# Side-chain recognition between a nanobody and a plant dynein light chain

Target, a dynein light chain from a flowering plant (Mesangiospermae): MLEGKAVVGETDMLQTMQQDALHLAAKALDIFDVTESTDIARFIKKDFDRVHGPGWQCIVGMDFGSFVTHYHGCFIHFCIGNLAILLFKGLGREVVSSTGDC

Starting binder, a nanobody (VHH) of 123 residues: ELQLVESGGGLVQAGGSLTVSCAASGFTLGDYITGWSRQAPGKERELVAAIYKDGSTYYADTVKGRFTISRDNAKNTLYLQMNSLKPEDTAMYYCAAQIVRYVGGRIVRYDYWGQGTQVTVSG

Backbone model:
Amino acid sequence: MLEGKAVVGETDMLQTMQQDALHLAAKALDIFDVTESTDIARFIKKDFDRVHGPGWQCIVGMDFGSFVTHYHGCFIHFCIGNLAILLFKGLGREVVSSTGDC
Amino acid sequence: ELQLVESGGGLVQAGGSLTVSCAASGFTLGDYITGWSRQAPGKERELVAAIYKDGSTYYADTVKGRFTISRDNAKNTLYLQMNSLKPEDTAMYYCAAQIVRYVGGRIVRYDYWGQGTQVTVSG
């Protein structure tokens, strides 16, 4: 199962929330290809917003740098294979935007 | 030999309903993640709905609330019930079964597709 193949990098989430993130990423990858990174990010963000309250942000890609501000207990960075996933809850209420591939 | 054969497409008026079905042979649908994708002329193929092995479902936002995916394991058949059809739903509808593997540190995805069934919504 893909969630068993995940390598968790940096996180301050409780273990059960970490497991939710890994499970959800695996479910996204069952129906979206790794190149559909925006669709994967949308899938993860929307479900986290539904289950854990609004304000989640998700970035998916093969290689990216990041430096973000987040609420305590609301950050995880992990990889499944060559796909990196960043999921966090940012500060405040902000306009939600997505970017396509460059 | 794995085969997926769609049927049930046709012409329907806007606001109408239609059910398309997909018969599988050579494998058991319940062992795979299966779903429906559609492709309109000049557009890229889009995932419309999927059903996981455990029966949980996914729907694209454009069809949520109007379309229902279901699986009959006894008949080895996947269905898509389409209600409140709109002209923008006009497309070739493809059934798919998906295998995702972890090989050499990479996610490798194989999709098996049917030949499609045309749905045309007029008016």

The site centred on target residues K27 to V34, where a helix ran into a loop. On one side, target I31, F32 and F43 met the binder's CDR2, with framework L47 alongside, and target K46 formed a salt bridge with binder D61. On the other, CDR3 reached target L2, K5, L29, V34, I80 and G81. Numbering is sequential along each chain and follows no antibody scheme.

All structures and binding outcomes here were computed, not measured. Each trial changed the best binder so far, called the reference.

## CDR2 and CDR3 at the end of the helix

Trial 1 made the change I107→V in CDR3, where isoleucine had rested against target L29, V34 and I80. The variant was predicted to underperform the reference by a wide margin. It could not be placed reliably on the target, but the loss of just one methyl group suggested that this hydrophobic patch needed to be well filled.

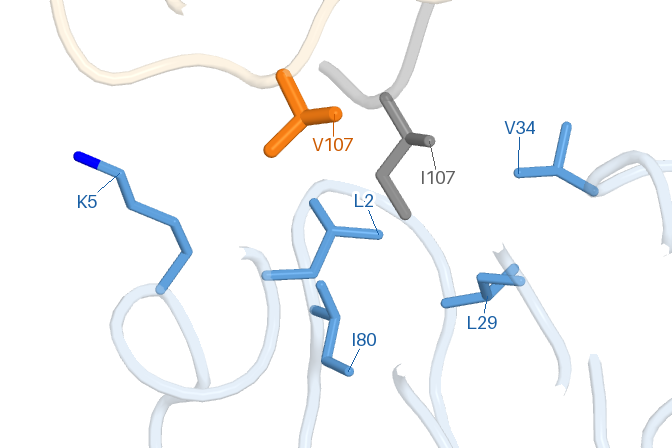
I107→V overlaid on the earlier pose, with the old side chain gray, the new one orange, and target L2, K5, L29, V34 and I80 blue. Here and below, any dashes link polar atoms that lie close in one sampled model; the text follows the consensus of the predictions, so the two can differ.

Trial 2 introduced Y52→W in CDR2. Tyrosine had touched target K27, D30 and I31 and hydrogen-bonded to the K27 backbone. Predicted engagement with the target intensified, and the variant became the reference. Tryptophan reached target F43 as well and hydrogen-bonded to D30, so its larger ring probably covered more nonpolar surface while still supplying a donor.

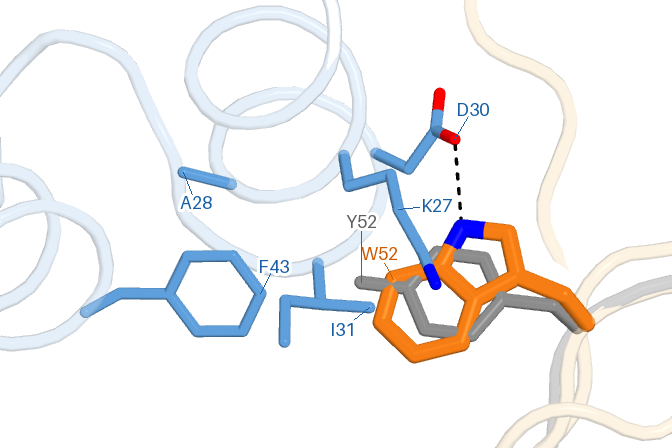
Y52→W beside target K27, A28, D30, I31 and F43.

Trial 3 evaluated R109→N in CDR3. Arginine had hydrogen-bonded to the backbone of target L29, D30 and F32 and lain against I31 and F32. The result was predicted to be a far looser binder than the reference. No dependable pose emerged; asparagine may have been too short to reach the carbonyls exposed at the helix end.

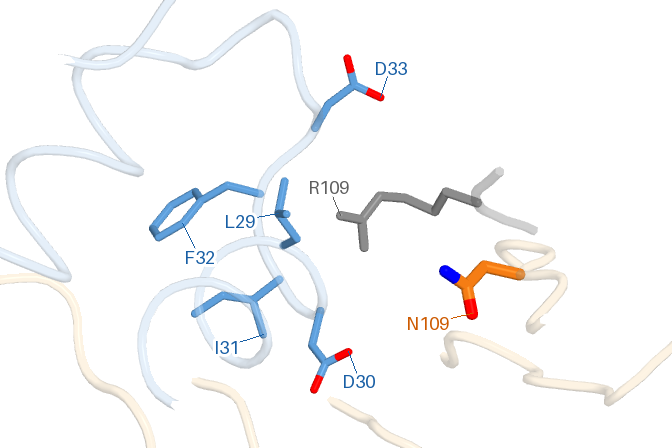
R109→N overlaid on the earlier pose, with target L29 through D33.

Trial 4 made W52→P, replacing the ring that contacted target K27, D30, I31 and F43. Computed binding strength was far lower than for the reference. The binding geometry was uncertain, but proline offers neither a broad face nor a hydrogen-bond donor, and it may also have distorted CDR2.

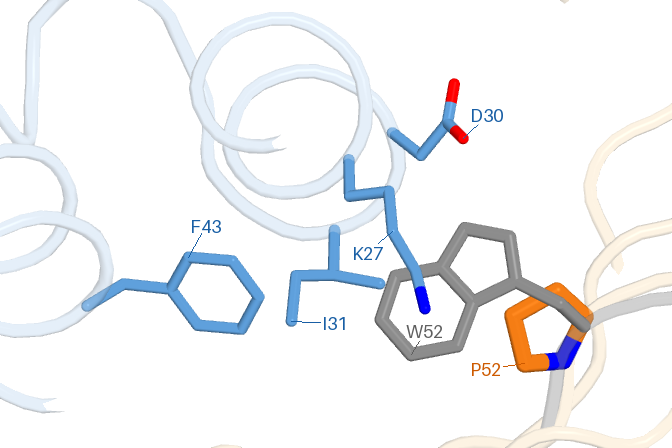
W52→P overlaid on the earlier pose, with target K27, D30, I31 and F43.

## The target's L2 patch and F32 loop

Trial 5 combined I33→T in CDR1 with Y102→W in CDR3. Isoleucine had touched target D30, and tyrosine target L2, K5 and G81. Following these changes, the modelled complex showed improved binding, and both were carried forward. Threonine stayed against D30, while tryptophan added target I80. Binder W52 and R109 gained hydrogen bonds to the backbone of target K27 and I31, respectively, and binder V100 left D30. Either a polar neighbour for the aspartate or wider hydrophobic coverage could have helped.

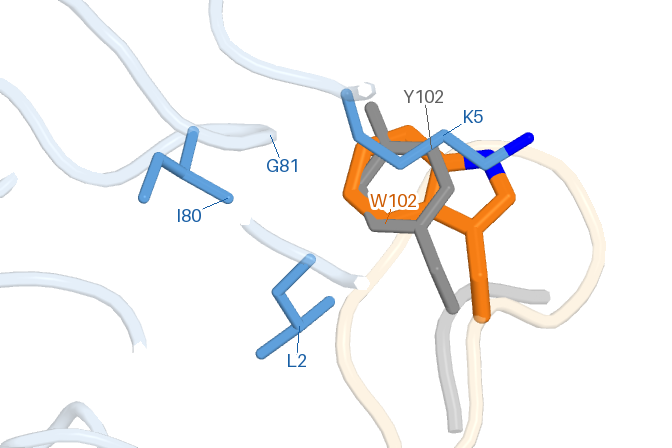
Y102→W among target L2, K5, I80 and G81.

Trial 6 paired W102→T with R109→H. Tryptophan had covered target L2, K5, I80 and G81, and arginine had bonded to the backbone of target I31 and F32. In the modelled complex, the variant bound about as favorably as the reference, which was retained. Threonine touched only K5, but histidine bonded to the backbone of target L29 and F32, and binder G105 gained a backbone hydrogen bond with target N82. Gains and losses may have cancelled.

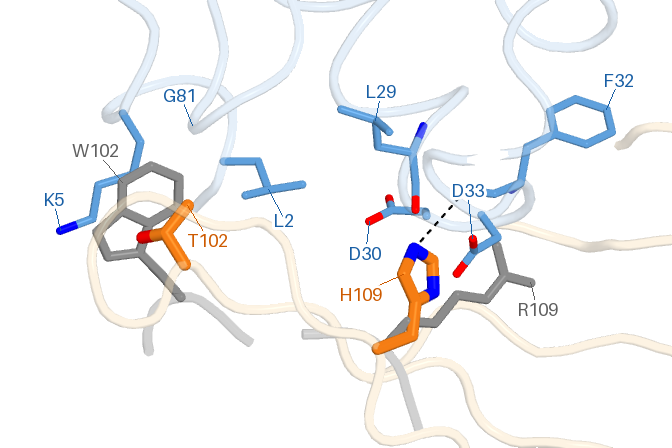
W102→T and R109→H with target L2, K5, L29, D30, F32, D33 and G81.

Trial 7 joined G105→L with R109→K, both in CDR3. Glycine had grazed target G81, while arginine had held target I31 and F32. In prediction, the pair greatly underperformed the reference. Leucine only brushed target G81 and N82, lysine bonded to the backbone of target L29 and F32, and binder I107 lost a contact with target L2. These contacts did not explain so large a drop, and neither change could be singled out.

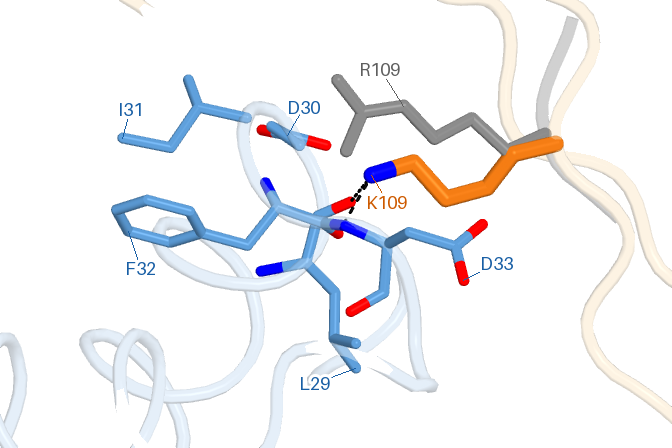
R109→K beside target L29 through D33.

Trial 8 tested R109→Y, again replacing the arginine bonded to target I31 and F32. Predicted engagement faded sharply. The variant had no trustworthy pose, and the bulky, rigid phenol may have fitted poorly against this turn of backbone.

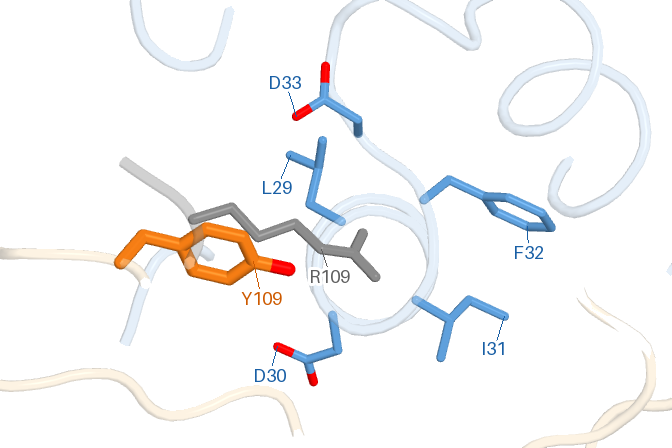
R109→Y overlaid on the earlier pose, with target L29 through D33.

Trial 9 combined Y58→V in CDR2 with R109→N. Both old residues had touched target I31 and F32, and the tyrosine also met F43. The variant was modelled as a far looser binder than the reference. Its position was unresolved. Shortening both side chains plausibly uncovered that surface, although their shares could not be separated.

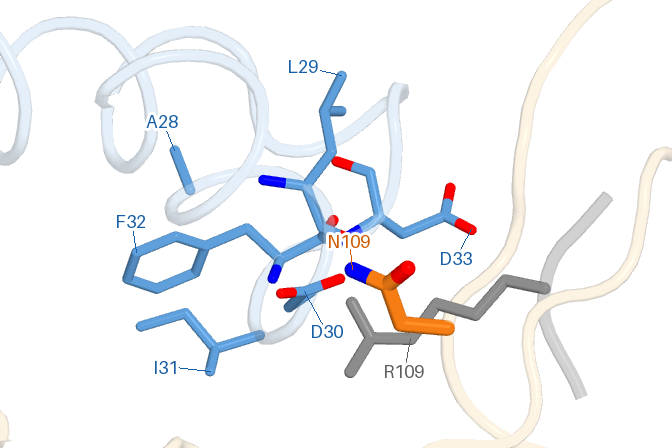
R109→N overlaid on the earlier pose, with target A28 through D33.

Trial 10 made W102→H, where tryptophan had spanned target L2, K5, I80 and G81. Predicted binding strength was lower than for the reference. Histidine kept K5 and G81 but lost L2 and I80, suggesting that those hydrophobic contacts were useful. Threonine had lost them too in trial 6, where other gains may have compensated.

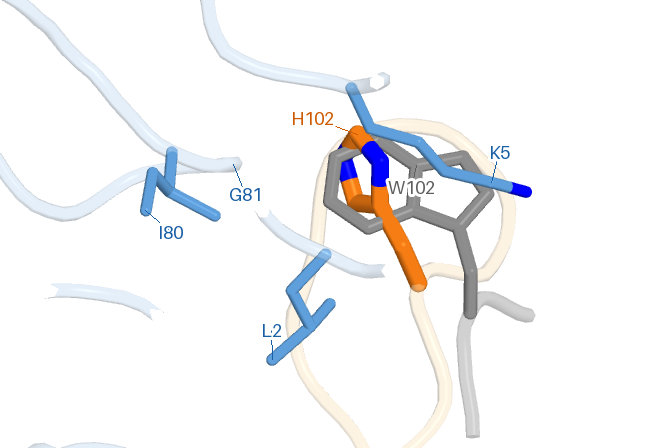
W102→H with target L2, K5, I80 and G81.

Trial 11 applied R109→N alone to the current reference, whose arginine bonded to the backbone of target I31 and F32. The modelled complex showed impaired binding, though less severely than in trial 3. Asparagine instead touched target D33 and bonded to the V34 backbone, while binder Q98 gained a bond to the backbone of target L29. These substitutes may have partly offset the loss.

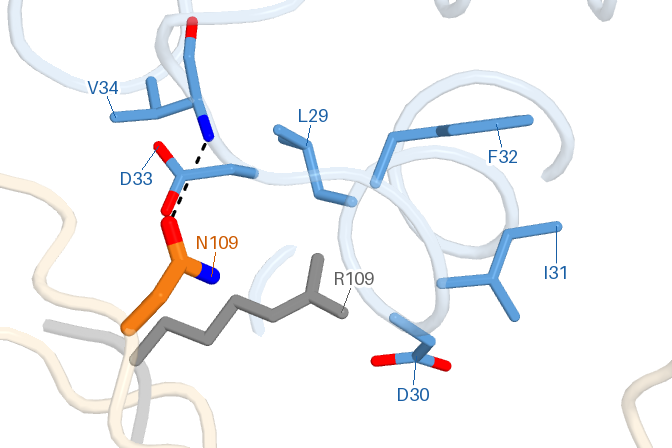
R109→N beside target L29 through V34.

## The surroundings of target D30

Trial 12 made W52→Y. Tryptophan had hydrogen-bonded to target D30 and the K27 backbone while lying against I31 and F43. In the computed complex, the variant bound far less favorably than the reference. No reliable pose was found, although the starting design had one with this same tyrosine. The direction agreed with trial 2, while the size suggested a dependence on the surrounding sequence.

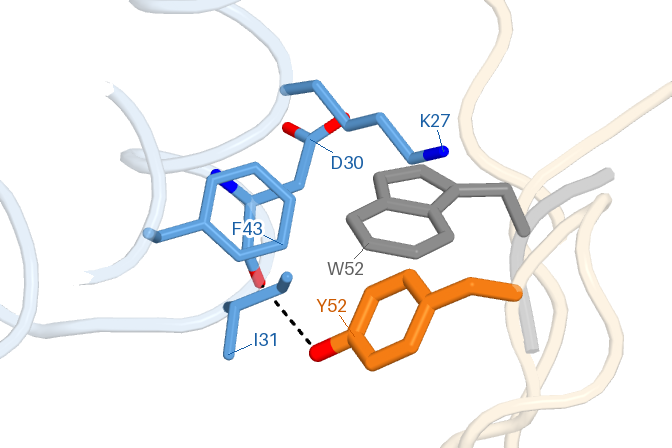
W52→Y overlaid on the earlier pose, with target K27, D30, I31 and F43.

Trial 13 introduced T33→A, where threonine had touched target D30. The variant was predicted to underperform the reference. Alanine still met D30, and binder R109 traded side-chain packing from target I31 to D33. The contacts explained little, though threonine's hydroxyl or extra bulk may have suited the aspartate better.

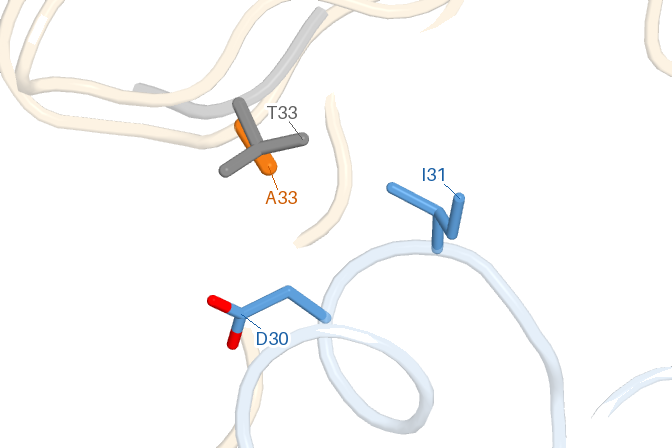
T33→A beside target D30 and I31.

Trial 14 combined T33→V with V100→L in CDR3, at residues that had touched target D30 and L2, respectively. Predicted engagement fell steeply. The complex could not be modelled with confidence. Removing a hydroxyl beside the aspartate, crowding CDR3 with a longer side chain, or both could have been responsible.

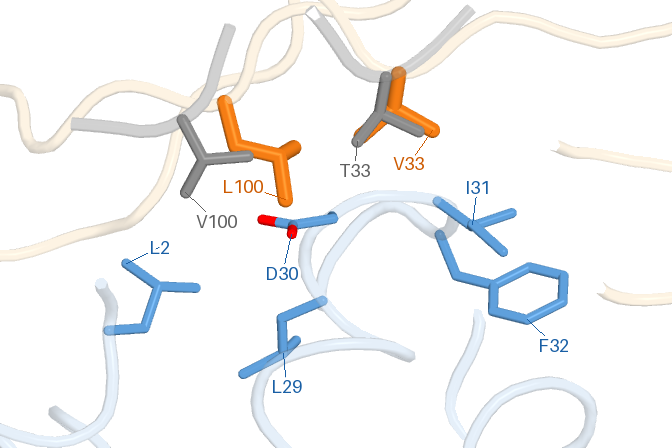
T33→V and V100→L with target L2, L29, D30, I31 and F32.

## The flanks at target I80 and I31

Trial 15 evaluated W102→I, replacing the ring over target L2, K5, I80 and G81. The result was predicted to be a tighter binder and became the reference. Isoleucine kept all those partners. Nearby, binder G105 and I107 formed hydrogen bonds from their backbones to target N82, and binder R106 settled against it, although I107 lost target L2 and R109 lost target I31. A compact hydrophobic side chain probably let CDR3 lie closer to N82.

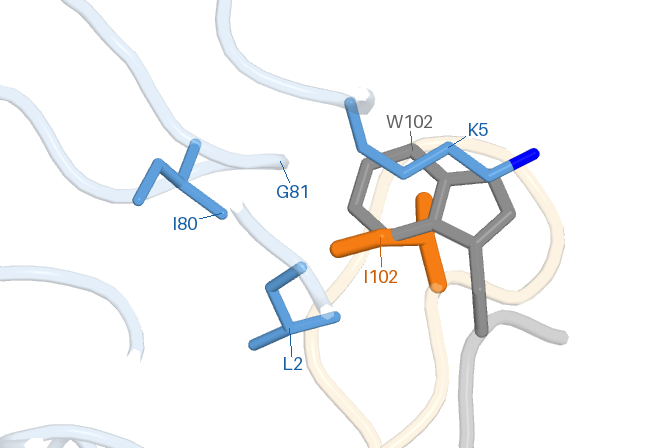
W102→I among target L2, K5, I80 and G81.

Trial 16 made Y58→R, where tyrosine had lain across target I31, F32 and F43. Computed binding strength was far lower than for the reference. Arginine retained only F43. Also lost were the salt bridge from binder D61 to target K46, the contact of binder A50 with I31, and the bond from binder R109 to target L29. A flexible, charged chain was probably a poor substitute for a ring on this nonpolar surface.

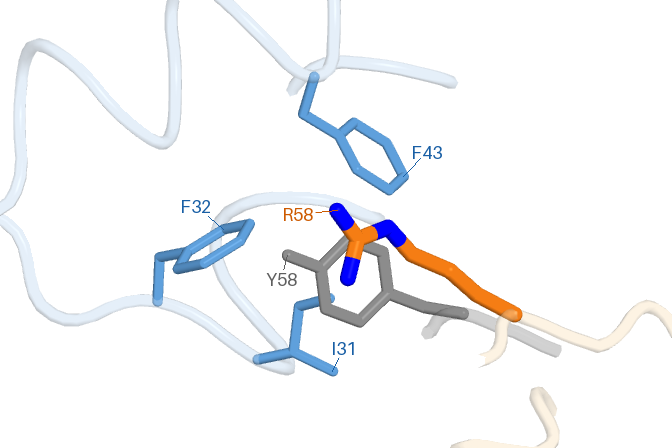
Y58→R with target I31, F32 and F43.

Trial 17 tested I102→R, where isoleucine had met target L2, K5, I80 and G81. Following the change, modelled binding was severely impaired. Arginine touched only K5, bringing like charges together. Binder R106 and I107 lost their hold on target N82, and binder T33 lost a hydrogen bond to target D30. Repulsion probably compounded the loss of hydrophobic contact.

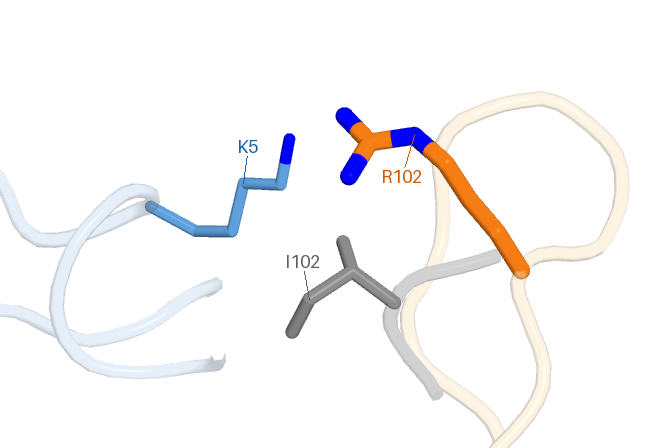
I102→R beside target K5, with the old binder overlaid on the new pose.

Trial 18 introduced Q98→K in CDR3, where glutamine had only skimmed target D30 and I31. In the modelled complex, the variant bound more favorably than the reference and replaced it. Lysine rested against I31, while binder T33 lost its hydrogen bond to D30. The lysine's long aliphatic stem may have improved packing; its charge might also have suited the nearby aspartate, though no salt bridge appeared.

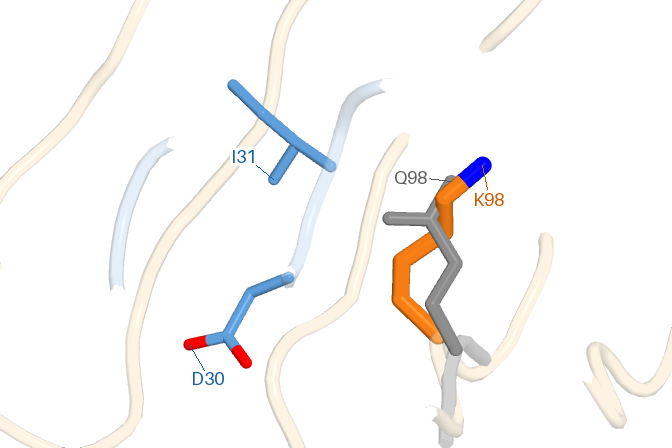
Q98→K beside target D30 and I31.

## The interface as a whole

The best design overall carried I33→T, Y52→W, Q98→K and Y102→I, and was predicted to bind far better than the start.

Its sequence: ELQLVESGGGLVQAGGSLTVSCAASGFTLGDYTTGWSRQAPGKERELVAAIWKDGSTYYADTVKGRFTISRDNAKNTLYLQMNSLKPEDTAMYYCAAKIVRIVGGRIVRYDYWGQGTQVTVSG

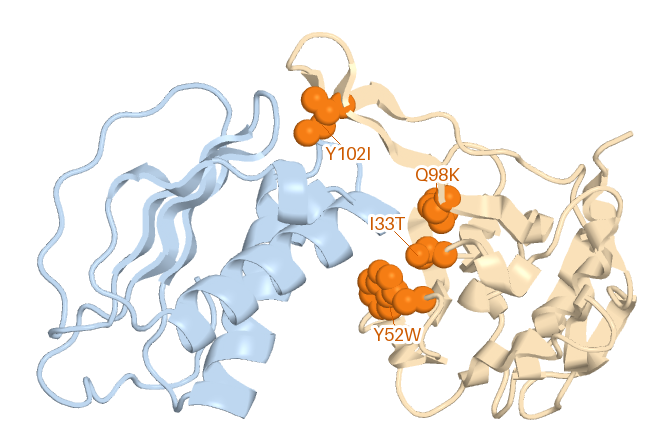
The final complex, with the target pale blue, the binder pale orange, and side chains that differ from the start as orange spheres.

The predictions favored a binder with aromatic side chains over target I31, F32 and F43: tryptophan at 52, which also hydrogen-bonded to target D30, and tyrosine at 58. On the other flank they favored isoleucine at 107, against target L29, V34 and I80, and at 102, against target L2 and I80, with the CDR3 backbone bonded to target N82.

Between these patches, they favored a donor at binder position 109 able to reach the backbone at the helix end. Arginine served, and histidine was tolerated in the one pairing tried. Threonine was preferred to alanine at binder position 33, and lysine to glutamine at 98. The changes to avoid, on these predictions, were shortening I107, putting proline or tyrosine at 52, placing asparagine or tyrosine at 109, using histidine at 102, and introducing arginine at 58 or at 102 beside target K5.